Trp78 was the most distinctive residue of the target site: a broad aromatic side chain on a strand, set among methionines (Met26, Met33, Met38 and Met48) and close to several basic residues. The target was a TfoX-like protein from Camelimonas, and the chain shown may be one domain of it. Around the oily strand surface lay Lys24, Lys44, Arg50, Arg73 and Lys109, so the site offered both greasy contact and positive charge. Phe27, in a loop, added a second exposed aromatic ring.

Target sequence: MAWDPELERHIRAALDGLPWLGEKRMFGGLAWMVEGNMLCAAIKPGLMARVGKAAEAEMLALPGVGPMGAGARRMGGWVLAGEDAWRDGDVRQRLLSTAMAHVMALPPKQP

The binder was a 63-residue minibinder built from three helices joined by short loops. No binding was measured in the laboratory: every structure and every effect described here was computed by a structure prediction model. The starting design had no reliably modelled position on the target, so its contacts could not be read. Each step below was compared with the baseline, meaning the best design so far.

Starting design: SLKDQLIVLALIFAMENGFEPDEGESSEEFFERLIRRFVKYLKDNGWTDKEIEQVVKALREAA

Co-folded model of the target and the binder:
């Protein structure tokens, strides 16, 4: 039910030392928050990242990265990296950097 | 799996709507309020009662 602890370790290493990041646990996932906006999450299927609609196509082209949701329930602007993808340091770094750039440009949300 | 995707949808819904416990709200009360709001969202988006029942069951098992 819980996420892979190795994924959590990789995310923490990539986001190292950013004390302003929030964390929330809900529904068996661990989410990292930037001023009330979700940046990414470690979930059972892998690493989900909020890359935004503008960057989505580029991120989906990375090996092992797919959309969040299916069919009519697809969630634009979110991608999911399975195990092979999030274990790839280049893919992981591109996803997290792209998500950070997108989320940092969003207006802060009230908690 | 479909179950996993539904749980992820609920997670995104909660986070994108800034869903947090109200002052003085127990964890149980908060969870029930979140479920109520998510069920309404699903109904408004054409989900059947059977599908929604499966989602709620999955969320309770994940909690």
């Amino acid at each position: 039910m819980a996420w892979d602890p190795e994924l959590e370790r990789h995310i923490r290493a990539a986001l190292d030392g950013l004390p302003w990041l929030g964390e929330k646990r809900m529904f068996g996932g661990l989410a990292w928050m930037v001023e009330g906006n979700m940046l990414c999450a470690a979930i059972k299927p892998g690493l989900m990242a909020r890359v935004g609609k503008a960057a989505e196509a580029e991120m989906l082209a990375l090996p092992g990265v797919g959309p969040m949701g299916a069919g009519a329930r697809r969630m634009g602007g979110w991608v999911l990296a399975g195990e092979d993808a999030w274990r790839d340091g280049d893919v992981r770094q591109r996803l997290l950097s792209t998500a950070m750039a997108h989320v940092m440009a969003l207006p802060p949300k009230q908690p | 799996s479909l179950k996993d995707q539904l749980i992820v949808l609920a997670l995104i819904f909660a986070m994108e709507n800034g869903f947090e416990p109200d002052e003085g709200e127990s964890s149980e009360e908060f969870f029930e309020r979140l479920i109520r709001r998510f069920v309404k969202y699903l109904k408004d988006n054409g989900w059947t009662d059977k599908e929604i029942e499966q989602v709620v069951k999955a969320l309770r098992e994940a909690a």

**Step 1: Glu20Phe/Phe31Tyr/Ala62Gly**

Three swaps were made together on the binder. Glu20 sat in the loop after helix 1, Phe31 in helix 2 and Ala62 near the end of helix 3. What the old residues touched was unknown, because the baseline had no dependable pose. Predicted binding was reduced, and the baseline stayed as it was. The variant had no dependable pose either, so the contacts did not explain the result, and none of the three swaps could be singled out.

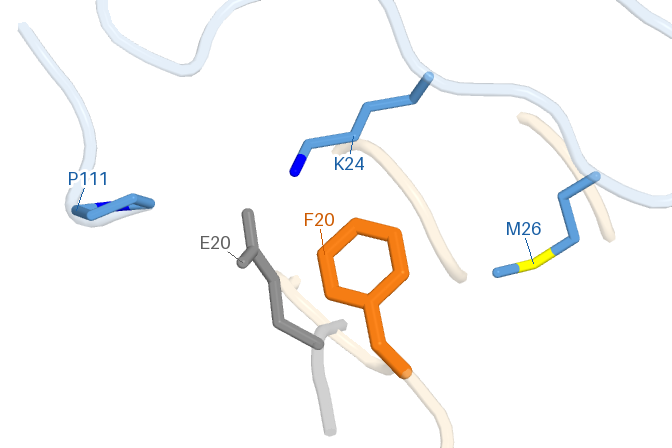
Close-up of Glu20Phe with target residues Lys24, Met26 and Pro111; the old side chain is gray, the new one orange and the target's residues blue. Each close-up shows one of several predicted models, with close polar atoms joined by dashes; some don't hold up in repeat predictions, and the text doesn't count them.

**Step 2: Leu11Tyr/Met15Ile/Glu20Asp**

Two of these swaps were in helix 1 of the binder, at Leu11 and Met15, and the third shortened the acidic side chain of loop residue Glu20. The old contacts were again unreadable. The combination left predicted binding reduced, and the baseline was kept. No trustworthy contacts appeared for Tyr11, Ile15 or Asp20, so the cause remained open.

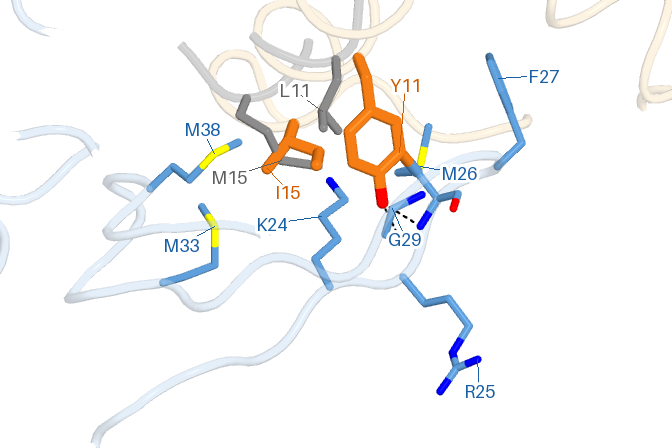
Close-up of Leu11Tyr and Met15Ile with target residues Lys24, Arg25, Met26, Phe27, Gly29, Met33 and Met38.

**Step 3: Leu11Thr/Phe19Leu/Phe30Ile**

This step put a small polar residue at binder position 11 in helix 1, and exchanged two aromatic residues for aliphatic ones: Phe19 in the loop and Phe30 in helix 2. None of the old residues had a contact that could be read. Predicted binding was once more reduced, with the baseline unchanged. All three swaps removed nonpolar bulk or aromatic surface, which may have mattered, but the model gave no contacts to test that idea.

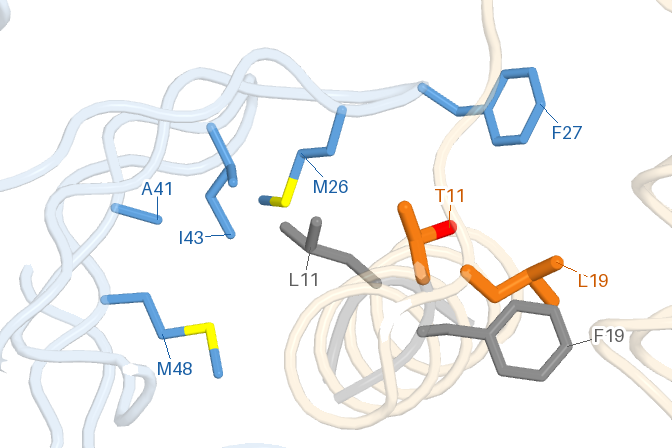
Close-up of Leu11Thr and Phe19Leu with target residues Met26, Phe27, Ala41, Ile43 and Met48.

**Step 4: Asp4Thr/Leu59Ile**

Asp4, near the start of helix 1, lost its negative charge in this step, while Leu59 in helix 3 was exchanged for its isomer. Old contacts were still undefined. The outcome was reduced predicted binding, and the baseline was carried on. Losing an acidic residue near a basic site could plausibly have hurt, but the paired swap and the missing contacts left this unproven.

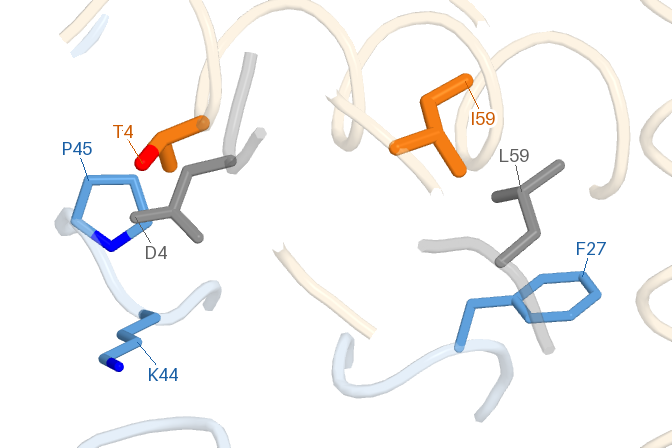
Close-up of Asp4Thr and Leu59Ile with target residues Phe27, Lys44 and Pro45.

**Step 5: Leu11Met**

A single swap was made at binder position 11 in helix 1, where the contacts of Leu11 were unknown. Predicted binding was improved, and Met11 entered the baseline. The model now settled on a defined pose, with Met11 against target residues Met26, Phe27, Gly29 and Ile43. A likely reason was that the long, flexible, nonpolar side chain of methionine suited this mostly greasy surface. Because the swap stood alone, the gain belonged to it.

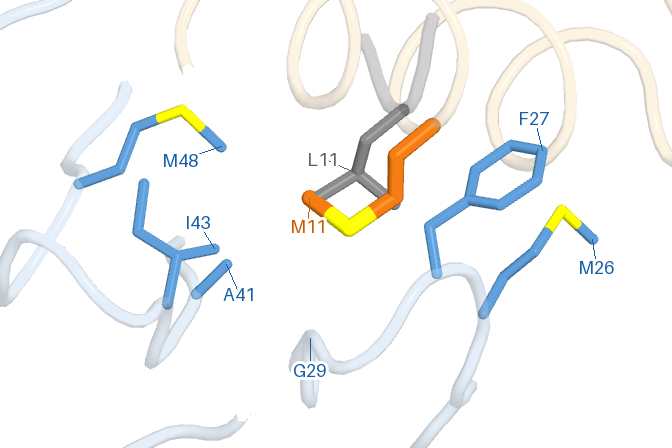
Close-up of Leu11Met with target residues Met26, Phe27, Gly29, Ala41, Ile43 and Met48.

**Step 6: Gln5Glu/Leu6Tyr/Ile7Leu**

These three neighbors lay near the start of helix 1. In the baseline, Gln5 rested on the target's Gly69, Leu6 on Ala70, and Ile7 on Met1 and Phe27. Together the swaps improved predicted binding, and all three were carried forward. The side chain of Glu5 now hydrogen-bonded to the backbone of Gly71 and touched Ala70; Tyr6 kept Ala70, and Leu7 kept Phe27 but not Met1. Elsewhere, Val8 lost Met68 and Met11 lost Ile43. The new polar contact from Glu5 may have helped, though no swap was tested alone.

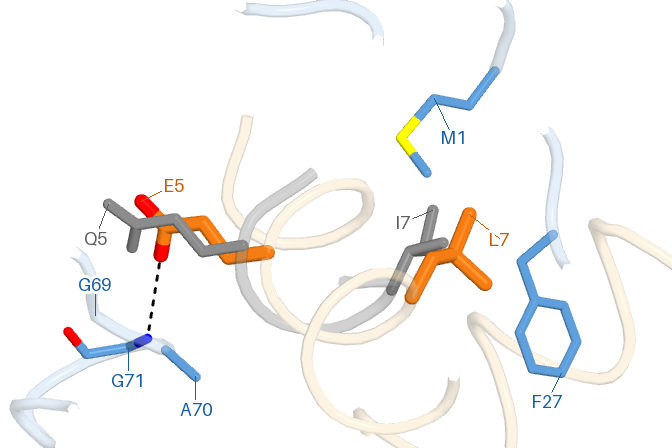
Close-up of Gln5Glu and Ile7Leu with target residues Met1, Phe27, Gly69, Ala70 and Gly71.

**Step 7: Leu9Met/Met11Leu/Glu20Tyr**

Leu9 in helix 1 had contacted the target's Ala70 and Met75. Met11 had lain on Met26 and Gly29, and Glu20 in the loop had formed a salt bridge with Lys24. Predicted binding was strongly reduced, so the baseline stood. The defined pose was lost, and with it all readable contacts of the three new residues. Tyr20 could not have replaced the negative charge opposite Lys24, which may be part of the explanation; the return to leucine at position 11 may be another.

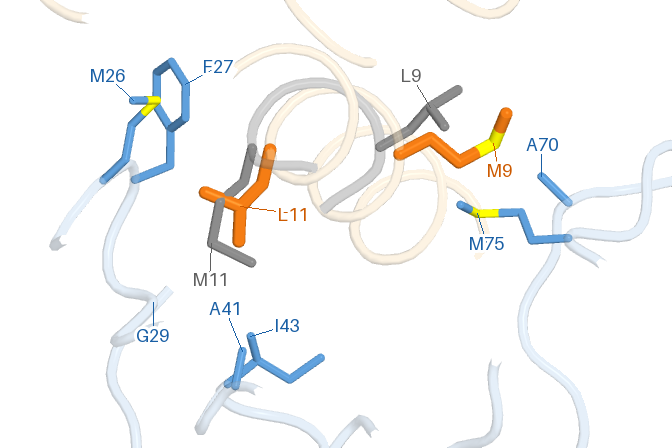
Close-up of Met11Leu and Leu9Met with target residues Met26, Phe27, Gly29, Ala41, Ile43, Ala70 and Met75.

**Step 8: Asp4Glu/Ile12Met/Met15Leu**

All three swaps fell in helix 1 of the binder. Asp4 had touched the target's Met1. Ile12 had sat against Met38, Met48, Met75 and Trp78, and Met15 had spread over Lys24, Arg25, Met26, Ala31, Met33 and Met38. Predicted binding was improved, and the trio joined the baseline. Glu4 formed a salt bridge with Lys44, Met12 kept all four of its partners, and Leu15 held only Lys24 and Met33. Glu16 also gained contact with Met38. The longer acidic side chain at position 4 may have reached Lys44 more easily, but the swaps were not separated.

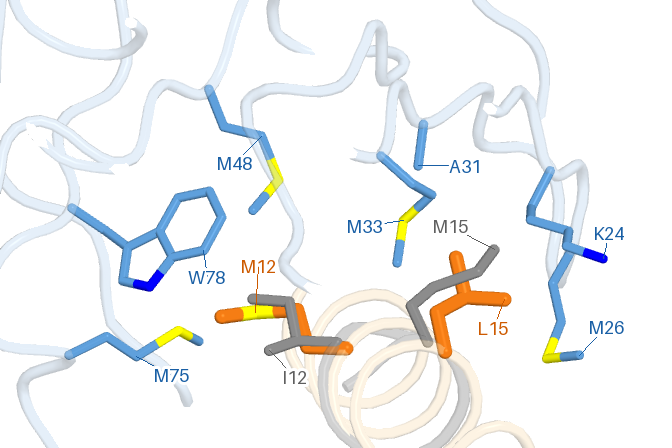
Close-up of Met15Leu and Ile12Met with target residues Lys24, Met26, Ala31, Met33, Met48, Met75 and Trp78.

**Step 9: Glu16His/Glu20Gln/Glu51Trp**

Three acidic binder residues were replaced. Glu16, in helix 1, had touched Met38 and hydrogen-bonded to its backbone, and had formed salt bridges with the target's Arg50 and Lys109; its own backbone also hydrogen-bonded to Lys109. Glu20 had only grazed Lys24, and Glu51 in helix 3 had paired with Arg73. The result was strongly reduced predicted binding, and the swaps were dropped. No dependable pose remained. Removing three negative charges from a basic surface was the likely cause, though their shares could not be divided.

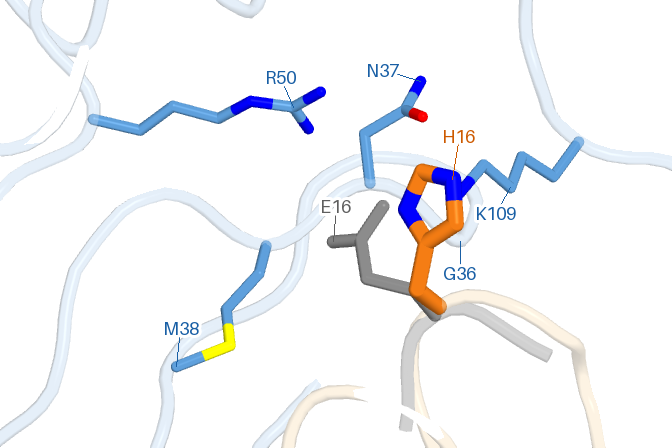
Close-up of Glu16His, with the variant laid onto the earlier design's pose, and target residues Gly36, Asn37, Met38, Arg50 and Lys109.

**Step 10: Phe31Met/Asp44Glu**

Phe31 in helix 2 had rested on the target's Phe27, while Asp44, at the far end of the same helix, had no lasting contact with the target. With both swaps in place, predicted binding was improved, and they were carried forward. Met31 kept Phe27, Glu44 still touched nothing steadily, and Glu16 gained Asn37. These small changes did not clearly explain the gain.

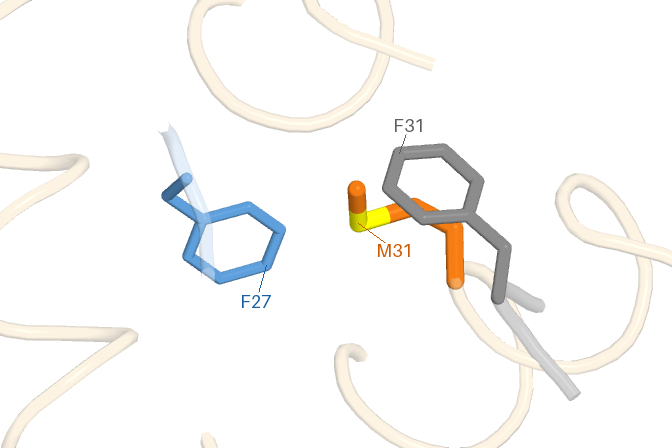
Close-up of Phe31Met with target residue Phe27.

**Step 11: Glu16Phe**

This step changed Glu16 alone. In the baseline its contacts were with the target's Asn37 and Met38, a hydrogen bond to the Met38 backbone, and salt bridges with Arg50 and Lys109, alongside the backbone hydrogen bond to Lys109. Predicted binding was strongly reduced, and Glu16 was retained. Phe16 left the model without a dependable pose. Phenylalanine carries no charge to pair with Arg50 and Lys109, which probably accounted for much of the loss.

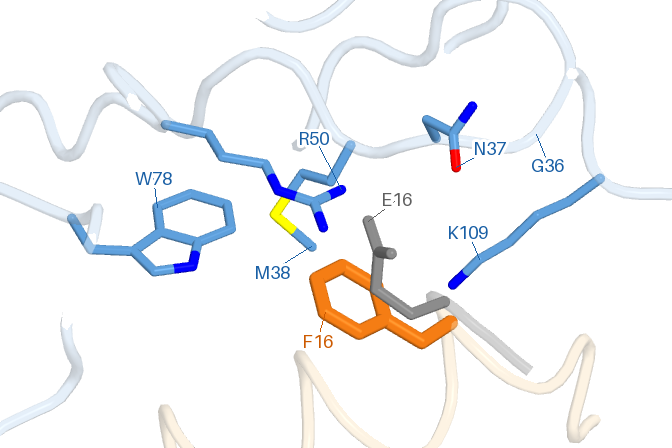
Close-up of Glu16Phe with target residues Gly36, Asn37, Met38, Arg50, Trp78 and Lys109.

**Step 12: Phe19Ile/Met31Val**

Phe19, in the loop after helix 1, had made only marginal contact with the target's Met26; Met31 in helix 2 had lain on Phe27. The pair improved predicted binding and became part of the baseline. Ile19 and Val31 kept the same partners as before. Elsewhere, Glu20 gained contact with Lys24, and Leu59 gained contact with Phe27. Those indirect gains may have contributed, but the contacts did not show which swap brought them.

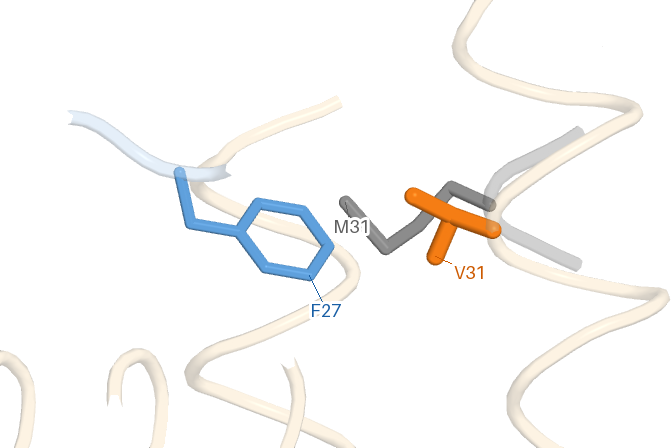
Close-up of Met31Val with target residue Phe27.

**Step 13: Glu4Lys/Glu16Leu/Trp47Phe**

Glu4 had touched the target's Met1 and paired with Lys44. Glu16 had held Asn37, Met38, Arg50 and Lys109 as described in step 11, and Trp47, in the loop before helix 3, had sat against Arg73. Predicted binding was strongly reduced, and the baseline was kept. The pose was lost. Two negative charges had disappeared, and Lys4 would have brought a positive charge toward Lys44, so charge loss and repulsion were the likeliest reasons.

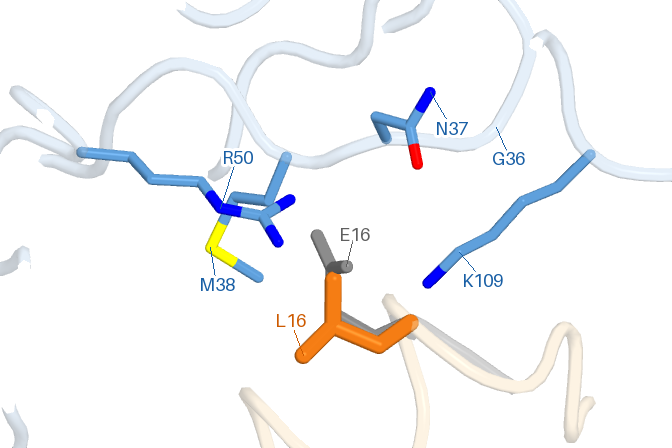
Close-up of Glu16Leu, with the variant laid onto the earlier design's pose, and target residues Gly36, Asn37, Met38, Arg50 and Lys109.

**Step 14: Glu5Gln/Val8Thr/Trp47Phe**

Glu5 had touched the target's Ala70 and hydrogen-bonded to the backbone of Gly71; Val8 had lain against Met1, Ile43, Met48 and Met68; Trp47 had covered Arg73. Predicted binding was essentially unchanged, and the baseline was not replaced. Gln5 kept both of its contacts, and Phe47 kept Arg73. Thr8 held Met48 and Met68 but lost Met1 and Ile43, while Met12 lost Met75. The main polar and aromatic contacts survived, which may be why the lost nonpolar ones cost little.

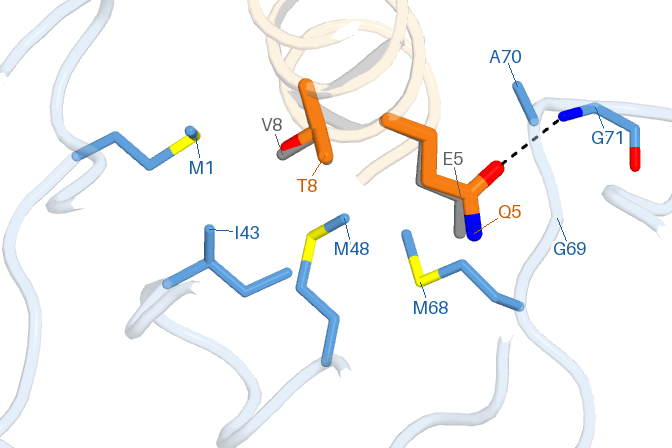
Close-up of Val8Thr and Glu5Gln with target residues Met1, Ile43, Met48, Met68, Gly69, Ala70 and Gly71.

**Step 15: Met11Gln/Glu20Thr**

Met11 had touched the target's Met26 and Gly29, and Glu20 had both contacted Lys24 and formed a salt bridge with it. The two swaps strongly reduced predicted binding, and neither was kept. Gln11 retained Met26 only, and Thr20 had no lasting contact. Losses spread further: Glu4 no longer paired with Lys44, Val8 lost Met48, and Ala10 lost Phe27. A polar group among nonpolar neighbors and a missing charge opposite Lys24 were both plausible causes.

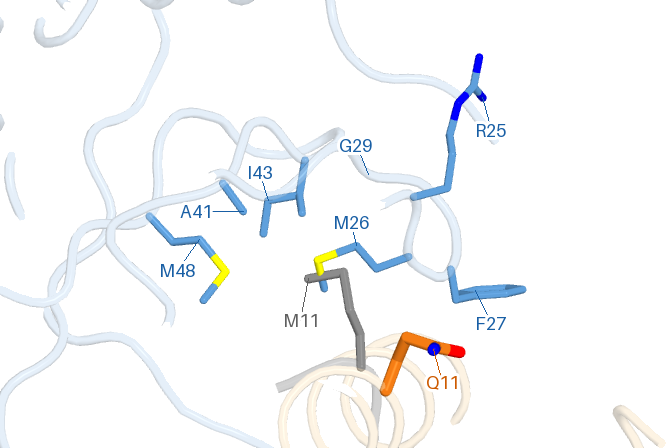
Close-up of Met11Gln with target residues Arg25, Met26, Phe27, Gly29, Ala41, Ile43 and Met48.

**Step 16: Ala14Lys/Leu34Phe**

Ala14, in helix 1, had sat against the target's Met26, and Leu34, in helix 2, against Phe27. Predicted binding was strongly reduced, leaving the baseline in place. No dependable pose survived. Both new side chains were larger, and Lys14 also brought a positive charge to a nonpolar contact, so crowding or poor polarity matching was likely, without a way to divide the blame.

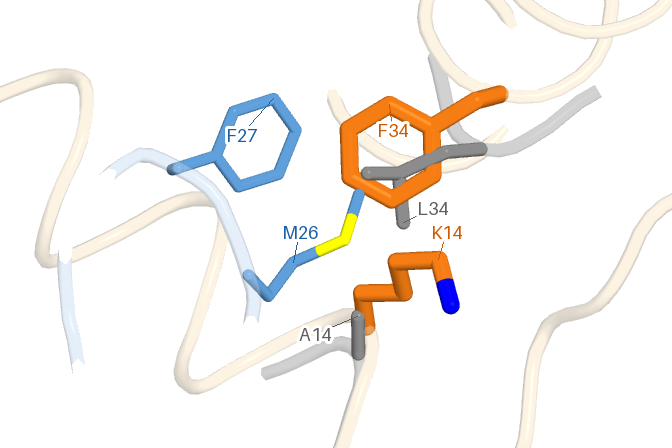
Close-up of Ala14Lys and Leu34Phe with target residues Met26 and Phe27.

**Step 17: Leu15Tyr**

Leu15, in helix 1, had by then come to touch the target's Lys24, Met26, Met33 and Met38. It was swapped alone. Predicted binding was strongly reduced, and Leu15 stayed. Yet Tyr15 made many contacts: its side chain hydrogen-bonded to the backbone of Lys24, Arg25 and Met26, and it touched those residues plus Ala31 and Met38. Met33 was lost, as were Ala10's contact with Phe27 and Glu16's with Asn37. The bulkier ring may have disturbed its neighbors, so that added contacts did not pay.

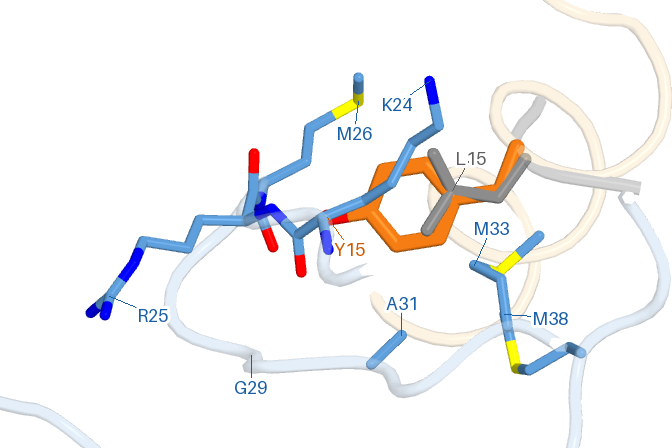
Close-up of Leu15Tyr with target residues Lys24, Arg25, Met26, Gly29, Ala31, Met33 and Met38.

**The best design**

The baseline set at step 12 remained the best overall, and its predicted binding was greatly improved over the starting design.

Final design: SLKEEYLVLAMMFALENGIEPDEGESSEEFVERLIRRFVKYLKENGWTDKEIEQVVKALREAA

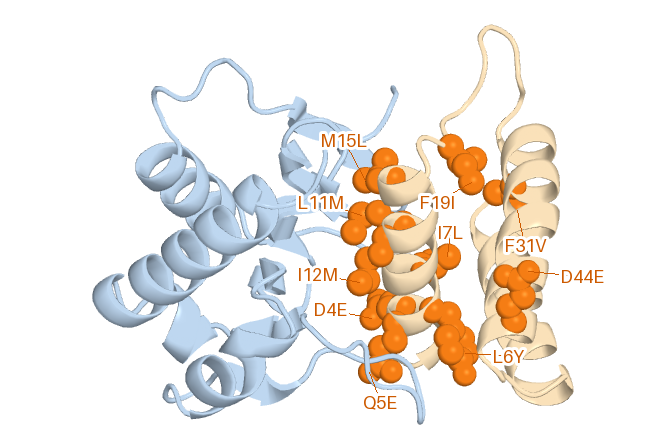
The whole final complex, with the target in pale blue, the binder in pale orange and the side chains that differ from the start as orange spheres.

**What this target wants from a binder**

The predictions favored a binder whose first helix carried most of the interface, with nonpolar side chains over the methionine-rich strands and acidic ones at the basic edge. Glu16 was the clearest charged position: phenylalanine alone was strongly unfavorable, and histidine and leucine appeared in groups that fared as badly. Glu4 and Glu20, facing the target's Lys44 and Lys24, also looked best kept acidic, though neither was tested alone.

Position 11 favored methionine over leucine in a direct test; tyrosine, threonine and glutamine there all came in losing groups. Position 15 favored leucine, and tyrosine alone was strongly unfavorable despite its many contacts. Met12 suited the pocket of Met38, Met48, Met75 and Trp78, and Ala14 probably needed to stay small and uncharged. Position 5 seemed to need a polar side chain near Gly71, since glutamate and glutamine made the same contacts, and position 8 tolerated valine or threonine.

Around the target's Phe27, the predictions favored modest nonpolar residues: Leu7, Val31, Leu34 and Leu59. Near Arg73, an aromatic residue at position 47 and Glu51 both fit the modelled contacts. The patterns to avoid were lost negative charge opposite lysine and arginine, polar or charged groups among the methionines, and extra bulk in the closely fitted first helix. Where swaps had been made together, these lessons remained tentative.